The surface this binder covers is a helical face of the GatB/YqeY domain-containing protein from Deltaproteobacteria bacterium, where charged side chains surround a smaller greasy patch. Every structure and every binding effect discussed here is computed; none has been measured.

Target sequence: MALKSRLEDELKKALKARETSRLNAIREIIGALNYAELNKSGDQAGPLSKQEETQVLSKLKKRHQESIEAFEKGNRPELAAKEKAELLVIEEFLPAGMSAEEITQMVREAIAGLGVKGMKEMGRVMAALKDKYVGRADGKVVSEEVKRQLSELAGS
Starting binder, a 92-residue minibinder: DEELEIILKIIDEFEDGDIKTLLDKFKYLIRNGDDRALYFLQRIFQLSDEKKAFKFLRELYKAVDDKKQKKRVKFFIQEYESYFKEYYEFNQ

Backbone model:
């Protein structure tokens, strides 16, 4: 089932069950997806790809985490609690994270595809990978794996 | 850090009724296509009654300059109308 169709079904369920935090989070996700689609321009106009949907969800998660910190530091714990409840719902719709093996294979393919041979080309590798791992893996984990594989090439 | 300051300031400005400062912030975000505009508006919608929220959105529509910016504000108005339609159904 497409993500927006799942969200619309879940929105109806949350409304019937009077689950305010769930309703708010689902509405927020739908709005963010629609706004991202509205802002696509030129040759990229059109429906979001699955990768683009994941990027929207991941960005929303990060913003909820930042808002929680802001509201706690600003002594607004009731607002922080609301953000926390909504974050849990957002996490239900994020795709499963990449396994260590998937990350290793993704990095291997990128290095091979670019034909790079050493650490000085790490930036090119990371740029090629950005859209493939965002929302599915921690960028620090990906960068450490890139570093590991490029170091192995230089040592051989 | 800057994100921490921004959300607190927006909530404070809304609660204090400083509409001019809010309009200036949202004009900047909308002009730049910054997706934080919708994120912040959704928090204002949750704190607002229908009358206040529509008044703010109408003033924002008047304040933005070009067709692309007006399209973004029209989207926000549609999102808010949908929010209140669901709110009334929830409370029946």
């Amino acid at each position: 089932m497409a993500l927006k169709s799942r969200l619309e079904d879940e929105l109806k369920k949350a409304l019937k069950a009077r689950e305010t935090s769930r309703l708010n989070a689902i509405r927020e996700i739908i709005g963010a997806l629609n706004y991202a689609e509205l802002n696509k321009s030129g040759d990229q106009a059109g429906p979001l790809s699955k990768q683009e949907e994941t990027q929207v969800l991941s960005k929303l998660k990060k913003r909820h985490q930042e808002s929680i910190e802001a509201f706690e530091k600003g002594n607004r714990p009731e607002l922080a609690a609301k953000e926390k409840a909504e974050l849990l719902v957002i996490e239900e719709f994020l795709p499963a994270g990449m396994s260590a093996e998937e990350i290793t294979q993704m990095v291997r393919e990128a290095i091979a595809g670019l034909g790079v041979k050493g650490m000085k080309e790490m930036g090119r590798v990371m740029a090629a990978l950005k859209d493939k791992y965002v929302g599915r893996a921690d960028g620090k984990v990906v960068s450490e794996e890139v570093k590991r594989q490029l170091s192995e090439l230089a040592g051989s | 850090d800057e994100e921490l300051e921004i959300i607190l300031k927006i909530i404070d400005e809304f609660e204090d009724g400083d509409i001019k400062t809010l309009l200036d912030k949202f004009k900047y975000l909308i002009r730049n296509g910054d997706d934080r505009a919708l994120y912040f508006l959704q928090r204002i919608f949750q704190l607002s009654d229908e009358k206040k929220a529509f008044k703010f959105l109408r003033e924002l529509y008047k304040a933005v300059d070009d067709k692309k910016q007006k399209k973004r504000v029209k989207f926000f108005i549609q999102e808010y109308e949908s929010y209140f339609k669901e709110y009334y159904e929830f409370n029946q």

On the target, the basic residues are R27, K59, R63 and K82, the acidic ones E28, E83 and E86, and the greasier patch is built around G31, A32, Y35 and L38. The starting binder meets this face mostly with its third and fifth helices. Its D35 pairs with target K59 and R63, its R43 with E28, E83 and E86, and its E86 with R27, while F75 and F76 sit against Y35. Its first helix reaches towards F71. Each candidate below is compared with the best design so far, which I'll call the reference.

The first candidate carries L38V and Q69S. L38, on helix 3, lies against target G31 and Y35; Q69, on helix 5, has no lasting contact with the target. Binding-wise, the L38V, Q69S variant is predicted to be improved, so it becomes the reference. V38 now touches A32 and Y35. Elsewhere, the Q42 side chain hydrogen-bonds to the backbone of N24 and E79 hydrogen-bonds to N34, while E15 loses its salt bridge with R76. A smaller greasy side chain probably suits the tight ground beside A32, though the two swaps weren't separated.

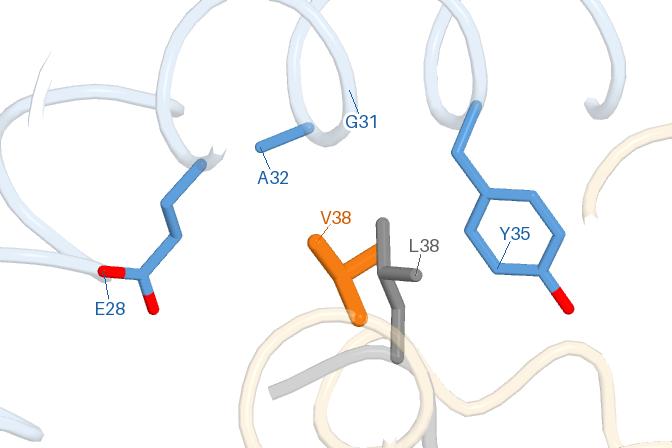
Close-up of L38V, with the old side chain in gray, the new one in orange and target residues E28, G31, A32 and Y35 in blue. The close-ups each come from a single predicted structure, whose polar contacts are dashed; the text goes by what most predictions agree on, which may be fewer bonds.

Next come E3A and Q46N. E3, on helix 1, touches nothing steadily. Q46, on helix 3, rests against N24 and hydrogen-bonds to K82 and E86. The modelled grip of the E3A, Q46N variant on the target is no tighter or looser than before, and the reference stays. N46 keeps N24 but loses both hydrogen bonds, probably because its side chain is shorter. Those bonds seem to add little to the prediction.

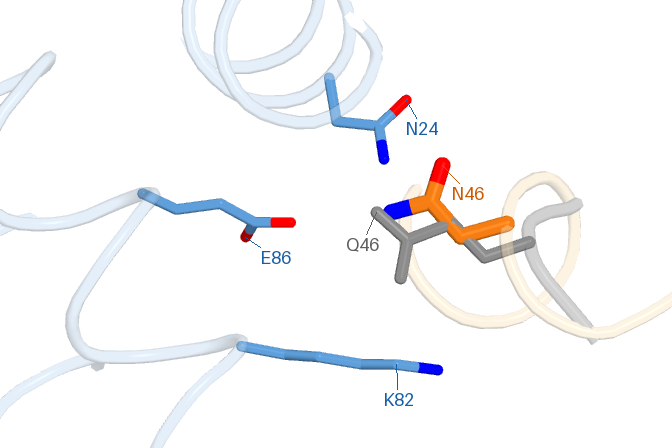
Close-up of Q46N with target residues N24, K82 and E86.

The next candidate combines L8E, R36Q and F76Y. L8, on helix 1, sits against F71. R36, on helix 3, lies along R63 despite the matching charge, and F76, on helix 5, sits against Y35. The L8E, R36Q, F76Y variant shows much poorer predicted binding, and the reference stays. The model no longer settles on one way of docking, so there are no new contacts to read. Putting a charged acid where a leucine met F71 is a plausible culprit, but any of the three could be to blame.

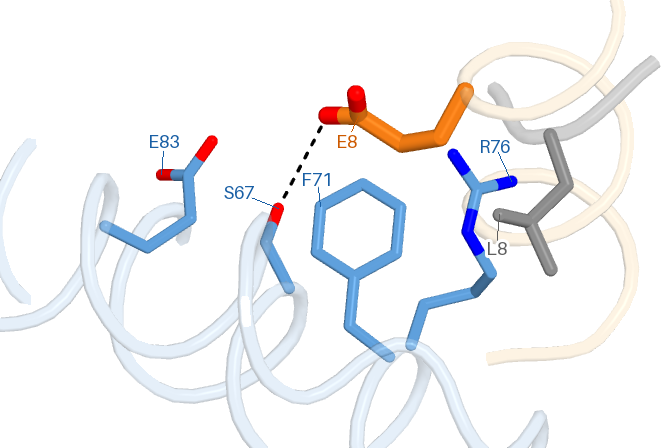
Close-up of L8E with target residues S67, F71, R76 and E83.

R36V, F75W and F90H are tried together. R36 again lies along R63, F75 on helix 5 fits among N34, Y35 and L38, and F90 near the end of that helix covers K12 and L15. The predicted outcome of R36V, F75W, F90H is a large loss of binding to the target, so the reference is kept. V36 still touches R63, W75 keeps all three of its neighbours, and H90 sits against L15 and K16. D35 loses its salt bridge with R63 and E79 its hydrogen bond to N34. Those losses point the right way, but the contacts don't really explain so big a drop.

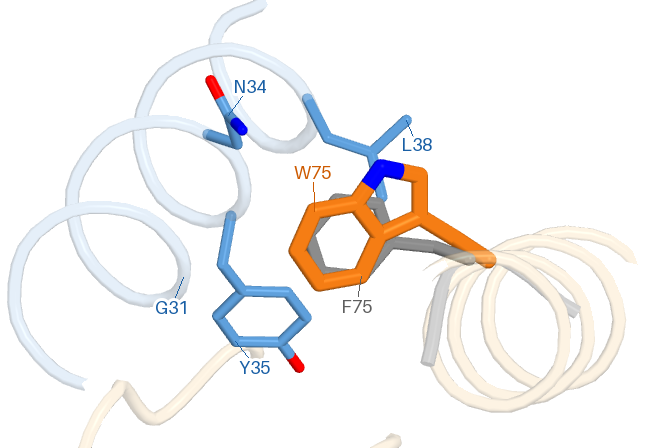
Close-up of F75W with target residues G31, N34, Y35 and L38.

The next three swaps are D1S, E79R and F84L. D1, in the N-terminal loop, and F84, on helix 5, have no lasting contact. E79, also on helix 5, hydrogen-bonds to N34. Following D1S, E79R, F84L, this binder is expected to bind the target as tightly as the reference, which stays in place. The R79 side chain hydrogen-bonds to the backbone of R27 and rests on G31, so one polar contact probably stands in for another. The other two positions still touch nothing.

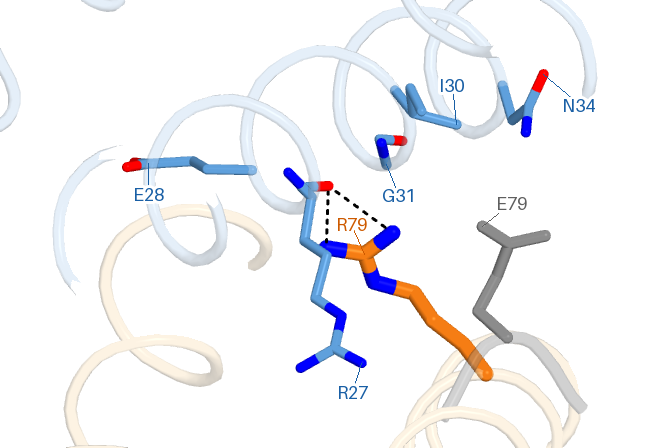
Close-up of E79R with target residues R27, E28, I30, G31 and N34.

Now Y39F, Y87D and F90A. Y39, on helix 3, lies against R63, H64 and E83 and hydrogen-bonds to S67 and E83. On helix 5, Y87 covers L15 and F90 covers K12 and L15. Binding-wise, the Y39F, Y87D, F90A variant is predicted to be improved, and it becomes the new reference. F39 gives up the hydrogen bonds but stays against R63, H64 and S67. D87 forms a salt bridge with R27, A90 only grazes L15, and Y83 now hydrogen-bonds to R27 through both its backbone and its side chain. A second acid beside R27 is a likely reason for the gain, though no candidate tests it alone.

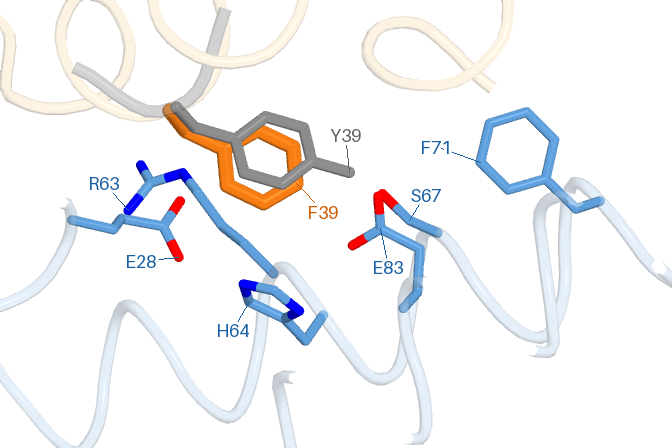
Close-up of Y39F with target residues E28, R63, H64, S67, F71 and E83.

G33L, D34E and E86L follow. G33, in the loop before helix 3, hydrogen-bonds to N39 through its backbone. Its neighbour D34 lightly brushes Y35 and R63, and E86, on helix 5, forms a salt bridge with R27. The predicted grip of the G33L, D34E, E86L variant on the target is far looser than before, so the reference stays. Docking is no longer settled in the model, which leaves no contacts to compare. Replacing E86 with leucine removes a negative charge facing R27, which may well matter, but the loop swaps could be just as damaging.

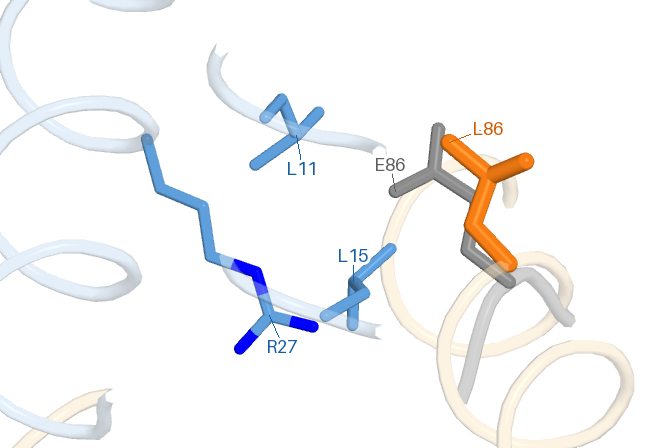
Close-up of E86L with target residues L11, L15 and R27.

D34L and F75W make up the next candidate. D34 brushes Y35 and R63, and F75 sits among N34, Y35 and L38. The D34L, F75W variant shows far poorer binding in the prediction, and the reference stays. Again the model finds no settled placement. Leucine takes a negative charge away from the neighbourhood of R63, and tryptophan is bulkier than phenylalanine; either could hurt, and this pair can't say which.

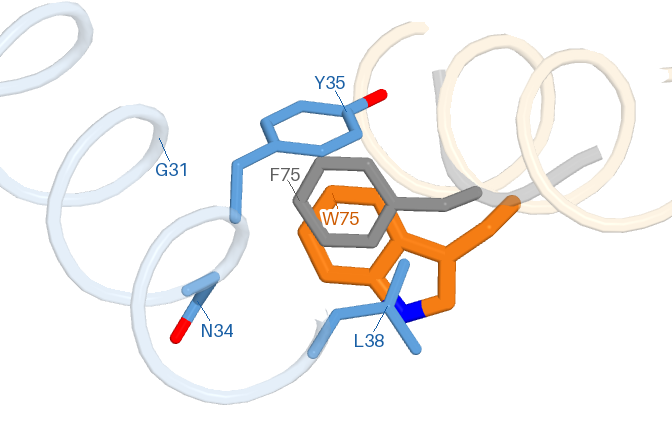
Close-up of F75W with target residues G31, N34, Y35 and L38.

F40L and Y83W come next. F40, on helix 3, has no lasting contact. Y83, on helix 5, rests against R27 and hydrogen-bonds to it through both backbone and side chain. The predicted outcome of F40L, Y83W is no real change in binding to the target, and the reference stays. W83 keeps the backbone's hydrogen bond, loses the side chain's, and reaches G31 as well as R27. The larger aromatic surface may make up for the lost bond.

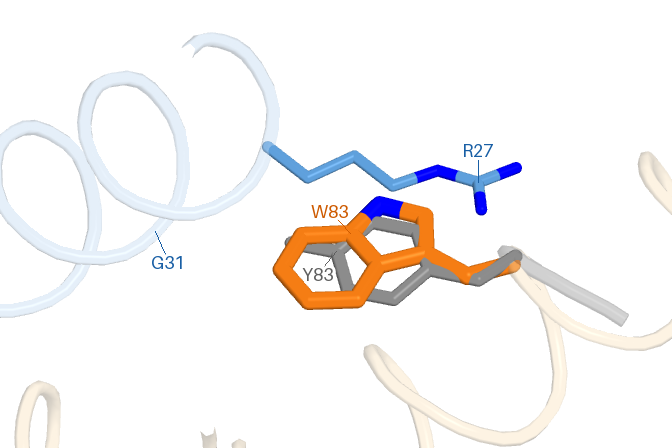
Close-up of Y83W with target residues R27 and G31.

The same Y83W swap returns with E2P, on helix 1, and R31K, on helix 2. Neither E2 nor R31 has a lasting contact, while Y83 holds R27 as just described. Following E2P, R31K, Y83W, this binder is predicted to bind the target as tightly as the reference, which is kept. W83 holds R27 by contact and through its backbone, this time without G31. Proline and lysine touch nothing, which fits their having little effect.

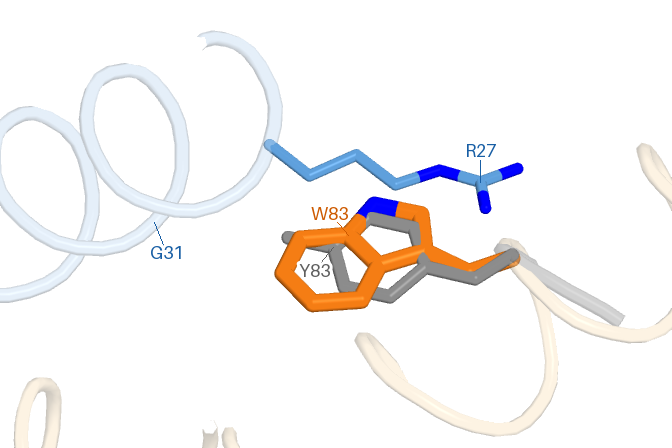
Close-up of Y83W, made alongside E2P and R31K, with target residues R27 and G31.

I7D, G33E and K68L are next. I7, on helix 1, has no lasting contact, G33 offers its backbone hydrogen bond to N39, and K68, on helix 5, just grazes S41. Binding-wise, the I7D, G33E, K68L variant is predicted to be impaired, and the reference stays. D7 grazes S67 and A70, E33 rests against N39 without the hydrogen bond, and L68 touches nothing. D35 also loses its salt bridge with K59. The missing bond to N39 may contribute, but the three swaps can't be told apart.

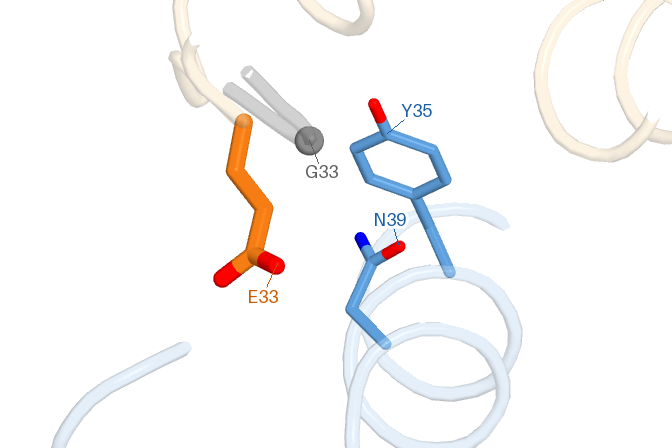
Close-up of G33E with target residues Y35 and N39.

I19L and K55N change helix 2 and helix 4. Neither residue has a lasting contact with the target. The modelled grip of the I19L, K55N variant on the target is no tighter or looser than before, so the reference stays. The new side chains don't touch the target either. V38 loses G31 and D1 comes to rest on E66, with no visible effect on the prediction. Distance from the interface is the likely reason.

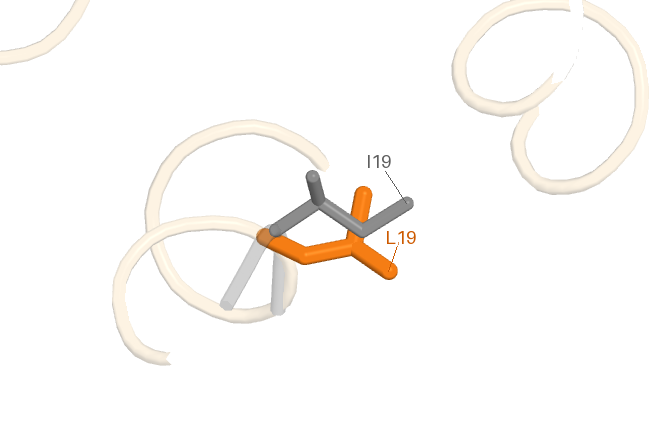
Close-up of I19L, where no target residue is close enough to be drawn.

Q78D and E79N are neighbours on helix 5. Q78 has no lasting contact, and E79 now only grazes G31 and N34. The Q78D, E79N variant shows unchanged predicted binding, and the reference is kept. D78 touches nothing and N79 only grazes G31. With so little contact there to begin with, there was probably little to lose.

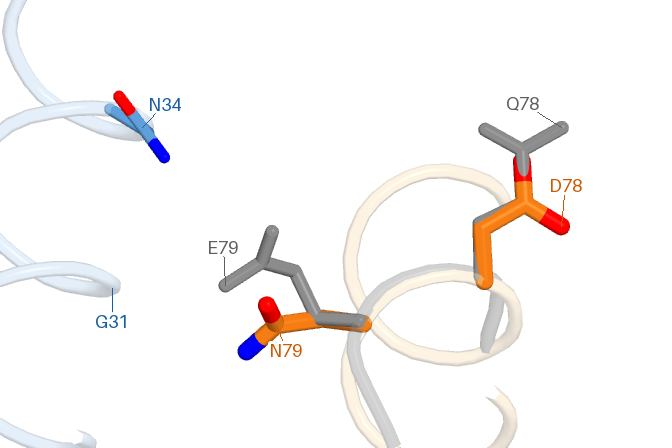
Close-up of E79N and Q78D with target residues G31 and N34.

E5V, on helix 1, is paired with Y83W. E5 has no lasting contact; Y83 still holds R27 by contact and by its two hydrogen bonds. The expected outcome of E5V, Y83W is no real change in binding to the target, so the reference stays. V5 only grazes A70. W83 lies against R27 and G31 and keeps the backbone's hydrogen bond, so the aromatic contact probably carries most of what this position offers.

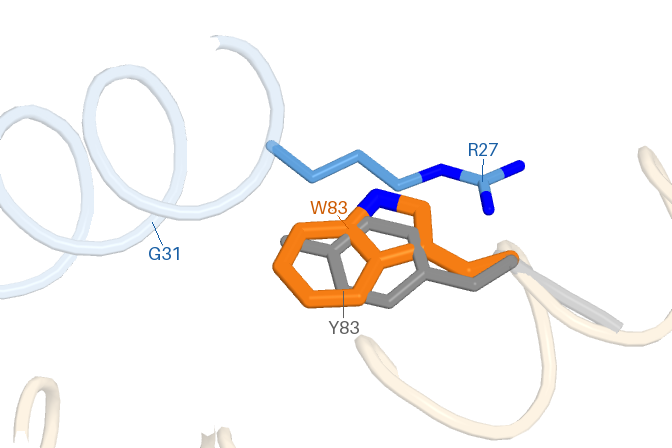
Close-up of Y83W, made alongside E5V, with target residues R27 and G31.

A37V, on helix 3, is also tried with Y83W. A37 has no lasting contact, and Y83 is bonded to R27 as before. Following A37V, Y83W, this binder is predicted to bind the target as tightly as the reference, which stays. V37 gains a greasy contact with Y35, while W83 keeps R27 and the backbone's hydrogen bond. The extra contact doesn't show up as a gain, perhaps because Y35 is already well covered.

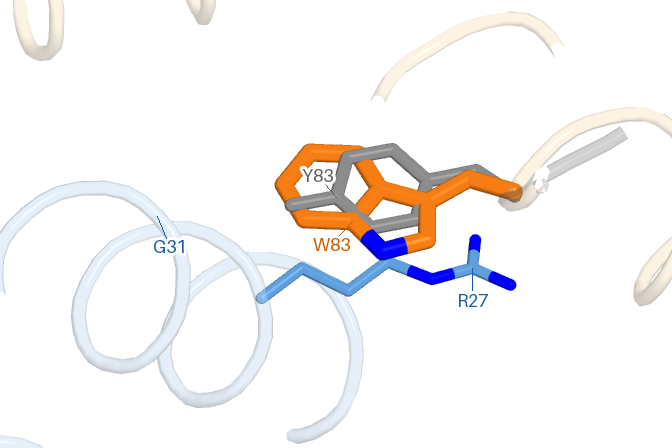
Close-up of Y83W, made alongside A37V, with target residues R27 and G31.

F39H and Y83F touch two contact positions at once. F39 lies against R63, H64 and S67, and Y83 holds R27. Binding-wise, the F39H, Y83F variant is predicted to be unchanged, and the reference stays. H39 hydrogen-bonds to E28 and S67 and still rests on R63 and H64. F83 keeps its contact and the backbone's hydrogen bond with R27. The salt bridges from D35 to K59 and from R43 to E28 disappear, so the new polar contacts may be offsetting those losses.

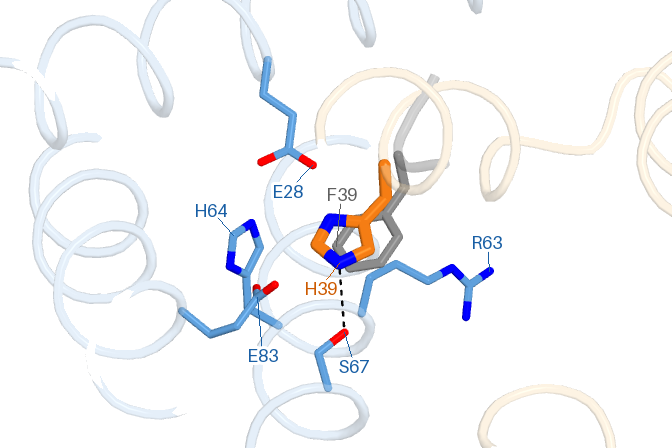
Close-up of F39H with target residues E28, R63, H64, S67 and E83.

F76Y and E86Y are both on helix 5. F76 sits against Y35, and E86 forms its salt bridge with R27. The predicted grip of the F76Y, E86Y variant on the target is far looser than before, and the reference stays. Y76 still touches Y35. Y86 swings its contacts to L11, K12 and L15, and the salt bridge is gone. F75 also loses Y35, and Q42 its bond to the backbone of N24. Losing the acid that faced R27 is the likeliest reason, though F76Y isn't cleared.

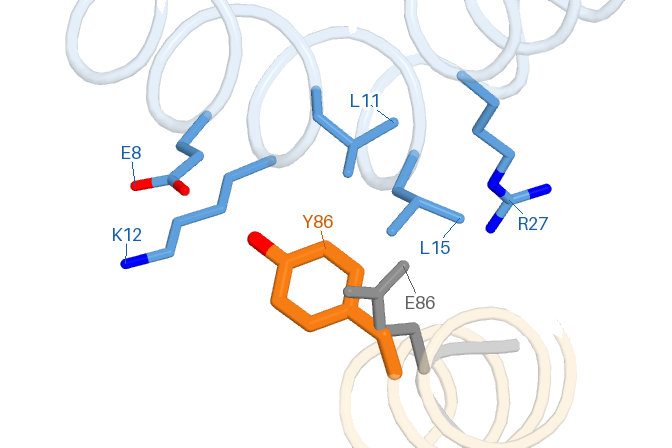
Close-up of E86Y with target residues E8, L11, K12, L15 and R27.

That makes the Y39F, Y87D, F90A candidate the overall best. It also carries L38V and Q69S from the earlier gain, and it is predicted to bind better than the starting design.

Final design: DEELEIILKIIDEFEDGDIKTLLDKFKYLIRNGDDRAVFFLQRIFQLSDEKKAFKFLRELYKAVDDKKSKKRVKFFIQEYESYFKEDYEANQ

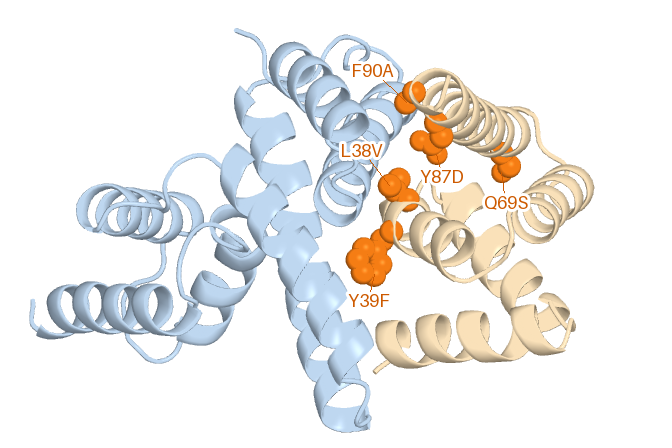
The whole final complex, with the target in pale blue, the binder in pale orange and the side chains that differ from the start as orange spheres.

So what does this target want from a binder? The predictions favor matching its charges first. R27 wants acids: keep E86, since both replacements there came with large predicted losses, and D87 is worth having, since it arrived with a predicted gain. D35 faces K59 and R63, and R43 faces E28, E83 and E86; neither was ever swapped, so their value is inferred from their contacts. R36 is best left alone too, despite lying beside R63, because both candidates that changed it fell far in the predictions.

The patch around G31, A32 and Y35 favors a compact greasy residue at 38, with valine the better-supported choice. Phenylalanine at 75 and 76 is the safe option: F75W and F76Y each appear in two candidates with badly weakened predictions, always with other swaps. Position 39 needs contact with R63 and H64 more than it needs a tyrosine hydroxyl, and histidine also passes there. Position 83 wants an aromatic ring against R27, and tyrosine, tryptophan and phenylalanine all look equivalent.

In the loop, keep G33 and D34, since every candidate that altered either one was predicted to be weaker, though never with that swap alone. Avoid an acid at position 8, with the caution that L8E was only tried in company. Positions 46 and 79 tolerate polar changes, and swaps at sites that don't touch the target mostly do nothing in the model, so they are poor places to look for a predicted gain.